Mutating a minibinder against an Acb2/Tad1 hairpin domain protein

The target is an Acb2/Tad1 hairpin domain-containing protein from Amycolatopsis.

Target sequence: MSEQQPTSELIDTGSQNVTGYRKQTPDALDTVNEIKHVEEVVAKLWRWVRARPTVPTDPRQLALARTAFEEGFMHLNRAVFQPVDPFEGD

Starting binder: SIDYAQEGLRFAILFMRAVTGDEEAAEEFDERYESFTELMEEEHGVTFTEDGDYEFEDGDDSGLSDEVFAFIELLSLTYRLMKRFRG

Folding the sequences together gives this model.
């Protein structure tokens, strides 16, 4: 949100987000929940690749792959929620 | 046949690149999604809807392995997210 605020600017939903910062909308919450579901499926697939007895895997590379997925999902969630950055706060 | 766990992880990487702005990855995502959903329809009797949901013929999903289920779920979830991010 730009700096102008929001307490003086109520949109047609006055019983909801009346402060200066946007509350999470139902669509944003749904999107983050869907991202979480994708992450759960990815984690399940990752565990299956790790667990296969007949497929040689390098555990160091598997751990690096897991880290890359975790970072990617973290950034997706931040893109949707747009949390206040304490280094950029008021 | 297809290693669904490995292909699913490759597809998840493709999705992450596509959704974060890689135009070539977005084109490949669409191609791969179409190919994989056609394969799932042919091999497992699932129909993917225009919105990215899916349904089985006669509502019957018996006989599907957990790996195939996870792959179908991944296709559905990533497609729906791509639509959300594309507007």
């Amino acid at each position: 949100m730009s700096e102008q605020q929001p307490t003086s600017e109520l949109i047609d939903t006055g019983s909801q987000n009346v402060t200066g910062y946007r509350k999470q909308t139902p669509d944003a919450l749904d999107t983050v929940n869907e991202i979480k579901h994708v992450e759960e499926v990815v984690a399940k697939l990752w565990r299956w690749v790790r667990a296969r007895p007949t497929v040689p895997t390098d555990p160091r590379q598997l751990a690096l792959a897991r880290t890359a997925f975790e970072e990617g999902f973290m950034h997706l969630n931040r893109a949707v929620f747009q949390p206040v950055d304490p280094f950029e706060g008021d | 046949s297809i290693d669904y766990a490995q292909e699913g992880l490759r597809f998840a990487i493709l999705f992450m690149r596509a959704v974060t702005g890689d135009e070539e990855a977005a084109e490949e995502f669409d191609e791969r999604y179409e190919s994989f959903t056609e394969l799932m329809e042919e091999e497992h009797g699932v129909t993917f809807t225009e919105d990215g949901d899916y349904e089985f013929e006669d509502g019957d999903d018996s006989g599907l392995s957990d790996e195939v289920f996870a792959f179908i779920e991944l296709l559905s979830l990533t497609y729906r997210l791509m639509k959300r991010f594309r507007g």

Nothing here is measured in a lab: the structures and the effects of the mutations are all computed predictions.

The first mutant combines V19→Y and E73→L, and it is predicted to bind far worse than the starting design, which remains the incumbent. V19, in binder helix 1, rests against target L76, while E73 in helix 3 only grazes target V41. The mutant has no reliable pose, so its new contacts are unknown. Tyrosine may be too bulky for the valine's place, but the loss of charge at 73 could also matter.

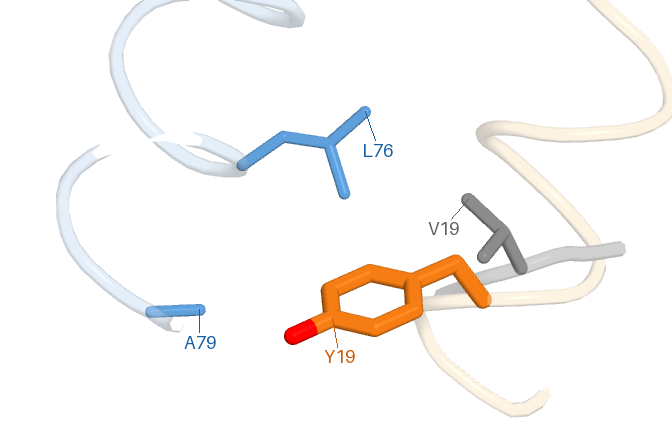
V19→Y near target L76 and A79, overlaid on the incumbent's pose, with the old side chain gray, the new one orange and target residues blue. The close-ups each come from a single predicted structure, whose polar contacts are dashed; the text counts only contacts that most of the models share.

With R84→Q and F85→Y, the binder underperforms in silico. At the end of helix 3, R84 hydrogen-bonds to target T31 and forms a salt bridge with target E34, and F85 lies against target T31, L76 and V80. Glutamine cannot make a salt bridge, and tyrosine brings a hydroxyl to a largely nonpolar patch. Either could hurt, and the mutant's pose is too uncertain to say which.

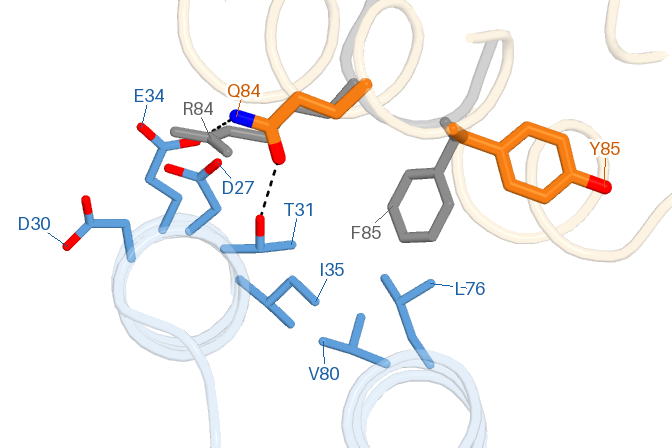
R84→Q and F85→Y with target D27, D30, T31, E34, I35, L76 and V80.

Predicted binding is much weaker with F15→Y and L74→F. Binder F15 just brushes target L76, whereas L74 in helix 3 sits against target V41. No dependable complex emerges. One plausible reading is that a rigid ring fits poorly where leucine meets the target helix, though the added hydroxyl at 15 is not cleared.

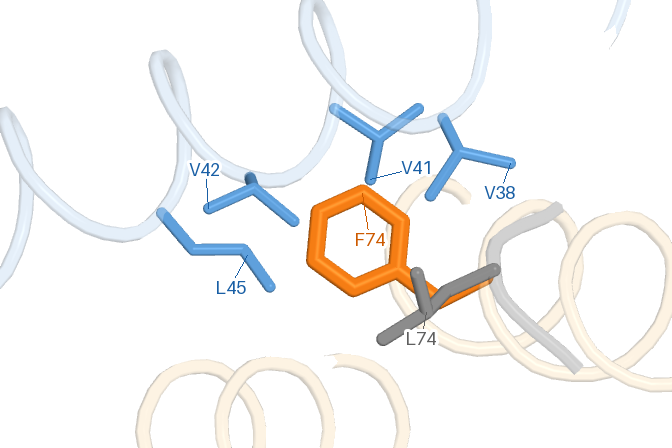
L74→F overlaid on the incumbent's pose, with target V38, V41, V42 and L45.

The combination L9→Y, E67→W and R84→N underperforms heavily in silico, with no trustworthy pose. Binder L9 nestles among target L45, W46, V49 and F69, a hydrophobic pocket that may not accept a larger, more polar side chain. Binder E67 leans on target W48 and pairs with target R52, so this mutant also gives up that salt bridge along with the one from R84.

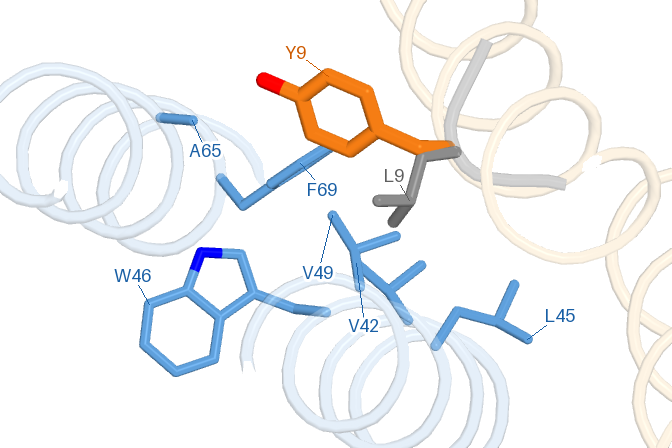
L9→Y overlaid on the incumbent's pose, with target V42, L45, W46, V49, A65 and F69.

Next come L9→P, E73→N and R84→L, together predicted to bind far worse. Proline in the body of helix 1 probably distorts the backbone while withdrawing the leucine from its pocket. Leucine at 84 can offer neither a hydrogen bond to target T31 nor a charge for target E34. E73 had little contact to lose, but with the pose unresolved none of the mutations can be singled out.

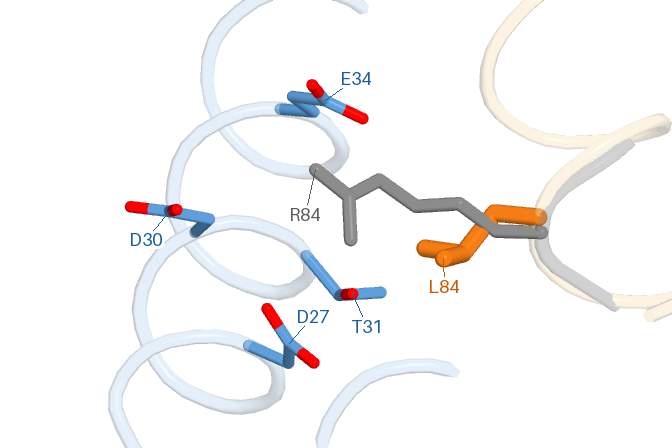
R84→L overlaid on the incumbent's pose, with target D27, D30, T31 and E34.

A12→F, D66→G and E67→D give much weaker predicted binding and no credible placement. Binder A12 lightly touches target V42 and F69, and there may be no room there for a phenyl ring. D66 and E67, early in helix 3, both lie against target W48. Glycine removes one of those side chains and tends to loosen a helix, while aspartate keeps the other's charge with a shorter reach.

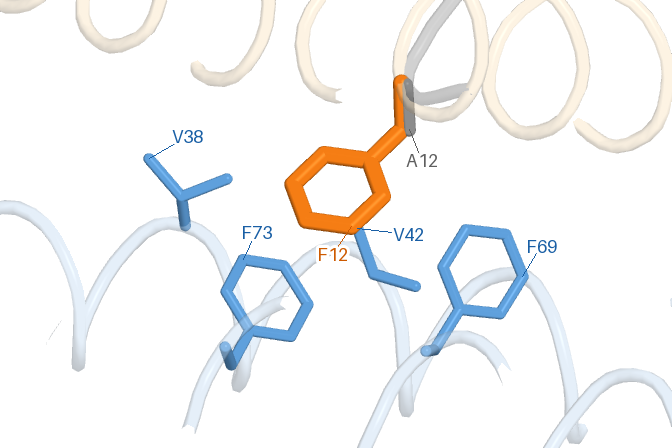
A12→F overlaid on the incumbent's pose, with target V38, V42, F69 and F73.

Pairing L81→V with F85→Y yields a mutant that is predicted to bind worse. Binder L81 contacts target E34 and I35, and valine is both shorter and less comfortable in a helix. The new pose is uncertain. F85→Y has now appeared in two underperforming mutants, which casts suspicion on the hydroxyl near target L76 and V80 without isolating it.

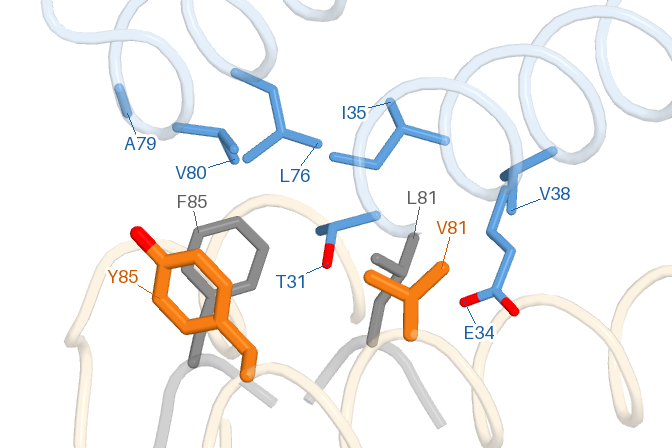
L81→V and F85→Y with target T31, E34, I35, V38, L76, A79 and V80.

The mutant carrying D66→L and E67→Y underperforms by a wide margin in silico, so the starting design is still the incumbent. Hydrophobic side chains might seem natural neighbors for target W48, yet no convincing pose results. The extra bulk may crowd the tryptophan, or removing two acids near target R52 may be costly.

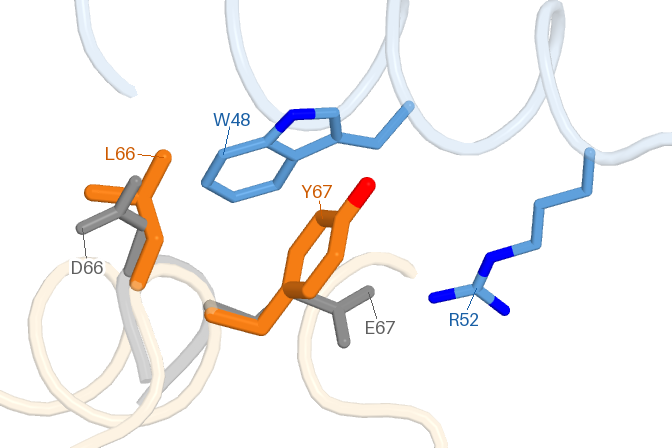
D66→L and E67→Y overlaid on the incumbent's pose, with target W48 and R52.

With A5→P, M16→L and L77→A, predicted binding is much stronger, and this mutant becomes the incumbent. P5 keeps the alanine's contact with target W48 and adds target L45; it sits near the start of helix 1, where proline is usually tolerated. L16 holds on to target G72 and F73 but trades L76 for F69. A77 now only skims target H37 and V38, which the leucine pressed against, and binder E73 gains packing and a hydrogen bond with H37. Trimming position 77 may let the helices settle together, though the three mutations have to share the credit.

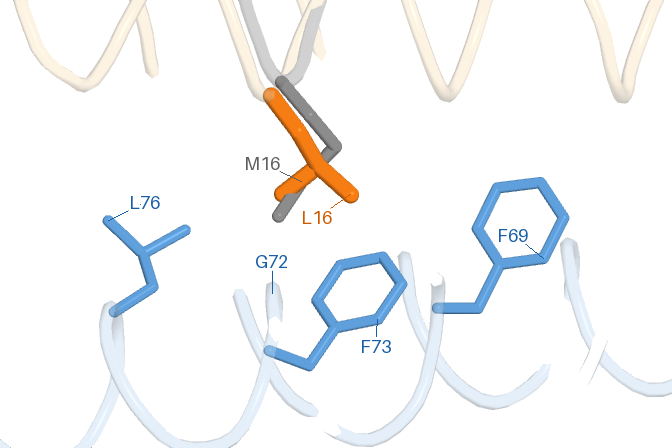
M16→L with target F69, G72, F73 and L76.

Adding Q6→L and G87→Q produces a mutant that outperforms the incumbent in silico and replaces it. Binder L6 grazes target V49, as the glutamine did, and now R52 as well. The C-terminal residue has no steady target contact before or after. Elsewhere, binder L9 picks up target V42, which suggests slightly snugger seating of helix 1, but the mutated residues' own contacts explain little.

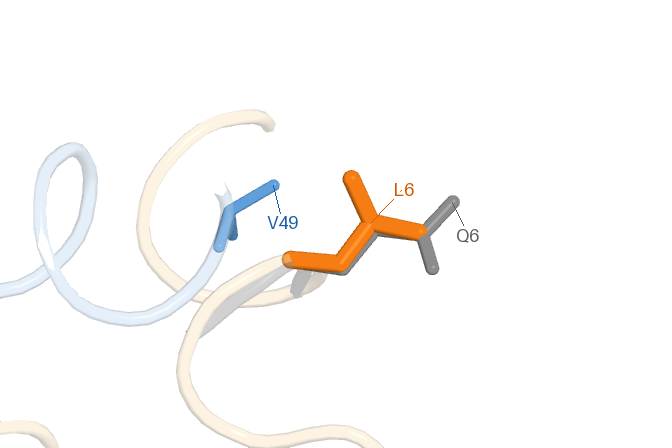
Q6→L with target V49.

L16→Y, R80→H and R84→N are together predicted to bind far worse, and are discarded. Binder L16 fits against target F69, G72 and F73, a surface that may suit an aliphatic chain better than a tyrosine ring. In the incumbent, binder R80 supplies the salt bridge to target E34 and R84 hydrogen-bonds to target T31. Histidine and asparagine are shorter and largely or wholly uncharged. The pose is unreliable, so either region could be responsible.

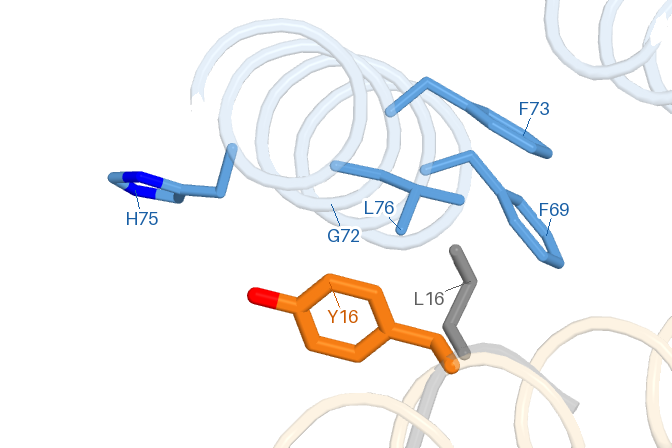
L16→Y overlaid on the incumbent's pose, with target F69, G72, F73, H75 and L76.

Predicted binding is stronger with I13→A and H44→Y, and both are carried into a new incumbent. Binder A13 still touches target F69, as the isoleucine did, while position 44 in binder helix 2 makes no lasting target contact with either residue. The contacts do not account for the gain. Alanine may favor the helix or ease crowding at F69, or the tyrosine may help the binder's own fold.

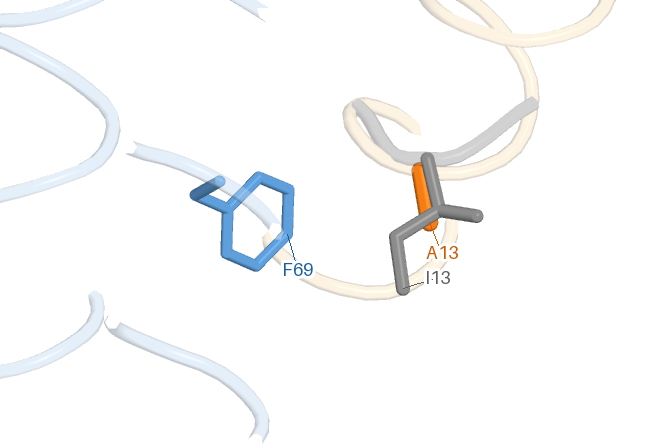
I13→A with target F69.

The pair E23→K and A70→D performs about level with the incumbent in silico and is not kept. Binder position 23, in helix 2, stays clear of the target. A70 in helix 3 rests on target W48, whereas D70 hydrogen-bonds to it and lies against target K44 and L45. Binder L74 also gains target L45, but L81 loses target V38 and R84 loses its hydrogen bond to target T31. Gains at one end of the helix may be offset at the other.

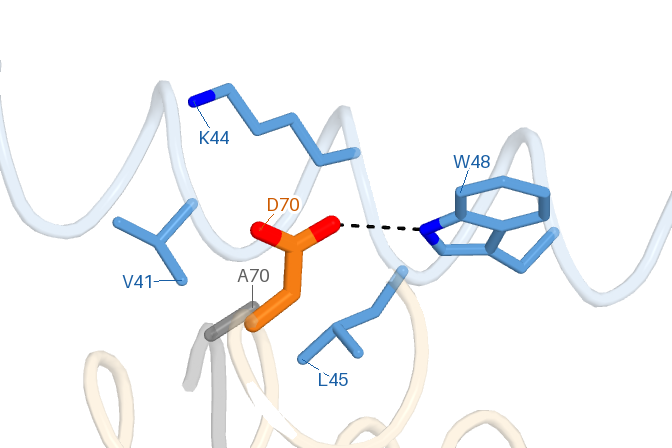
A70→D with target V41, K44, L45 and W48.

T49→D, E67→P and R84→K leave predicted binding essentially unchanged, and the incumbent stays. Binder position 49, on a strand, has no steady target contact either way. P67 lies on target W48 just as E67 does, and since E67 no longer pairs with target R52 in this incumbent, there is no bridge to lose. R84 now forms a salt bridge with target D27 and hydrogen-bonds to its backbone and to T31. K84 keeps the D27 bridge and the T31 bond and adds a bridge to target E34, though the backbone bond and T31 packing go. Binder L81 slips off target V38.

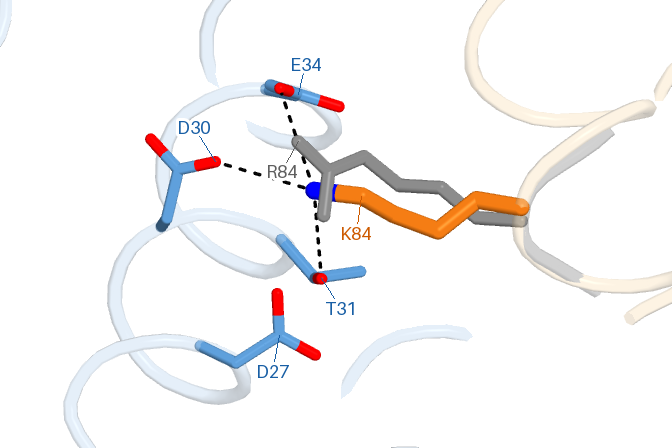
R84→K with target D27, D30, T31 and E34.

With L14→I and R84→K, the binder is predicted to bind about as well as the incumbent, which is retained. Neither side chain at binder position 14 engages the target consistently. Here K84 holds target T31 and pairs with E34 instead of D27, while binder R80 loses its own E34 bridge. Lysine has been tolerated twice, whereas every mutant with a neutral residue at 84 underperformed. That suggests a long, positive side chain matters more than its exact partner, although all those mutants carried other mutations.

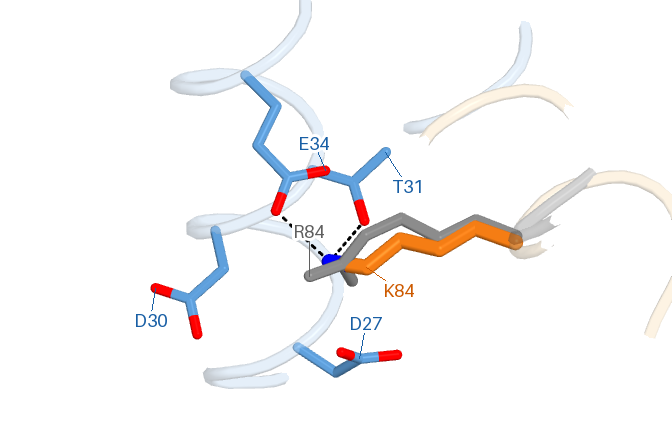
R84→K with target D27, D30, T31 and E34.

Combining E27→A, E67→P and A70→D makes no clear difference in silico, so none is adopted. Binder position 27 makes no steady target contact, P67 again rests on target W48, and D70 repeats its hydrogen bond to W48 and its contacts with target K44 and L45. Binder D3, P5 and E73 gain packing against target R52, V49 and V41 respectively, while binder F15 and L81 let go of target L76 and V38. The interface seems to shift without improving.

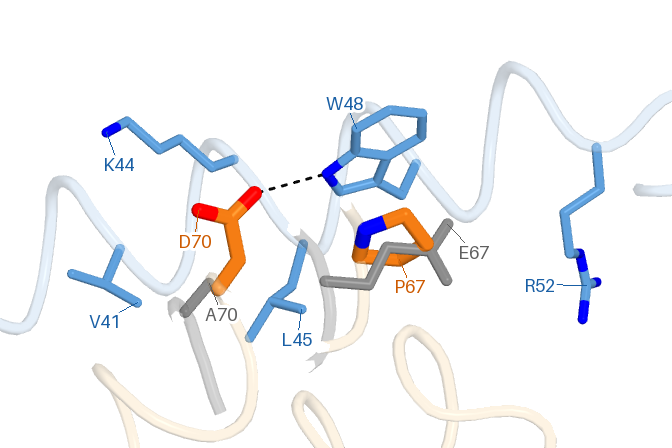
A70→D and E67→P with target V41, K44, L45, W48 and R52.

The best design overall carries A5→P, Q6→L, I13→A, M16→L, H44→Y, L77→A and G87→Q. It has a confidently modelled interface and is predicted to bind far better than the start.

Final binder: SIDYPLEGLRFAALFLRAVTGDEEAAEEFDERYESFTELMEEEYGVTFTEDGDYEFEDGDDSGLSDEVFAFIELLSATYRLMKRFRQ

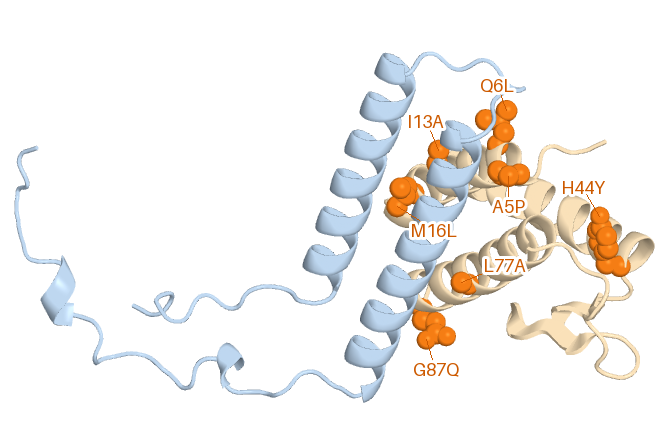
The whole final complex, with the target pale blue, the binder pale orange and side chains that differ from the start as orange spheres.

For this target, the predictions favor modestly sized hydrophobic side chains along binder helix 1. L9 fills the pocket of target V42, L45, W46, V49 and F69, L16 covers F69, G72 and F73, and F15 and V19 meet L76. Alanines at 12 and 13 suffice against target F69, and P5 suits W48.

On helix 3, they favor L74, T78 and L81 along target V41, V38 and I35, a small residue at 77, and F85 against T31, L76 and V80. Polar contacts complete the interface: binder D3 with target R52, E73 with H37, and long positive side chains at 80 and 84 with D27, T31 and E34. Around target W48, proline at binder 67 and aspartate at 70 are tolerated without a net gain.

The predictions disfavor mutants that put new aromatic rings at binder positions 9, 12, 16, 19, 67 or 74, tyrosine at 85, proline at 9, or a neutral residue at 84. Since every mutant carried several mutations, these are patterns across combinations, and the effect of each mutation alone remains an inference.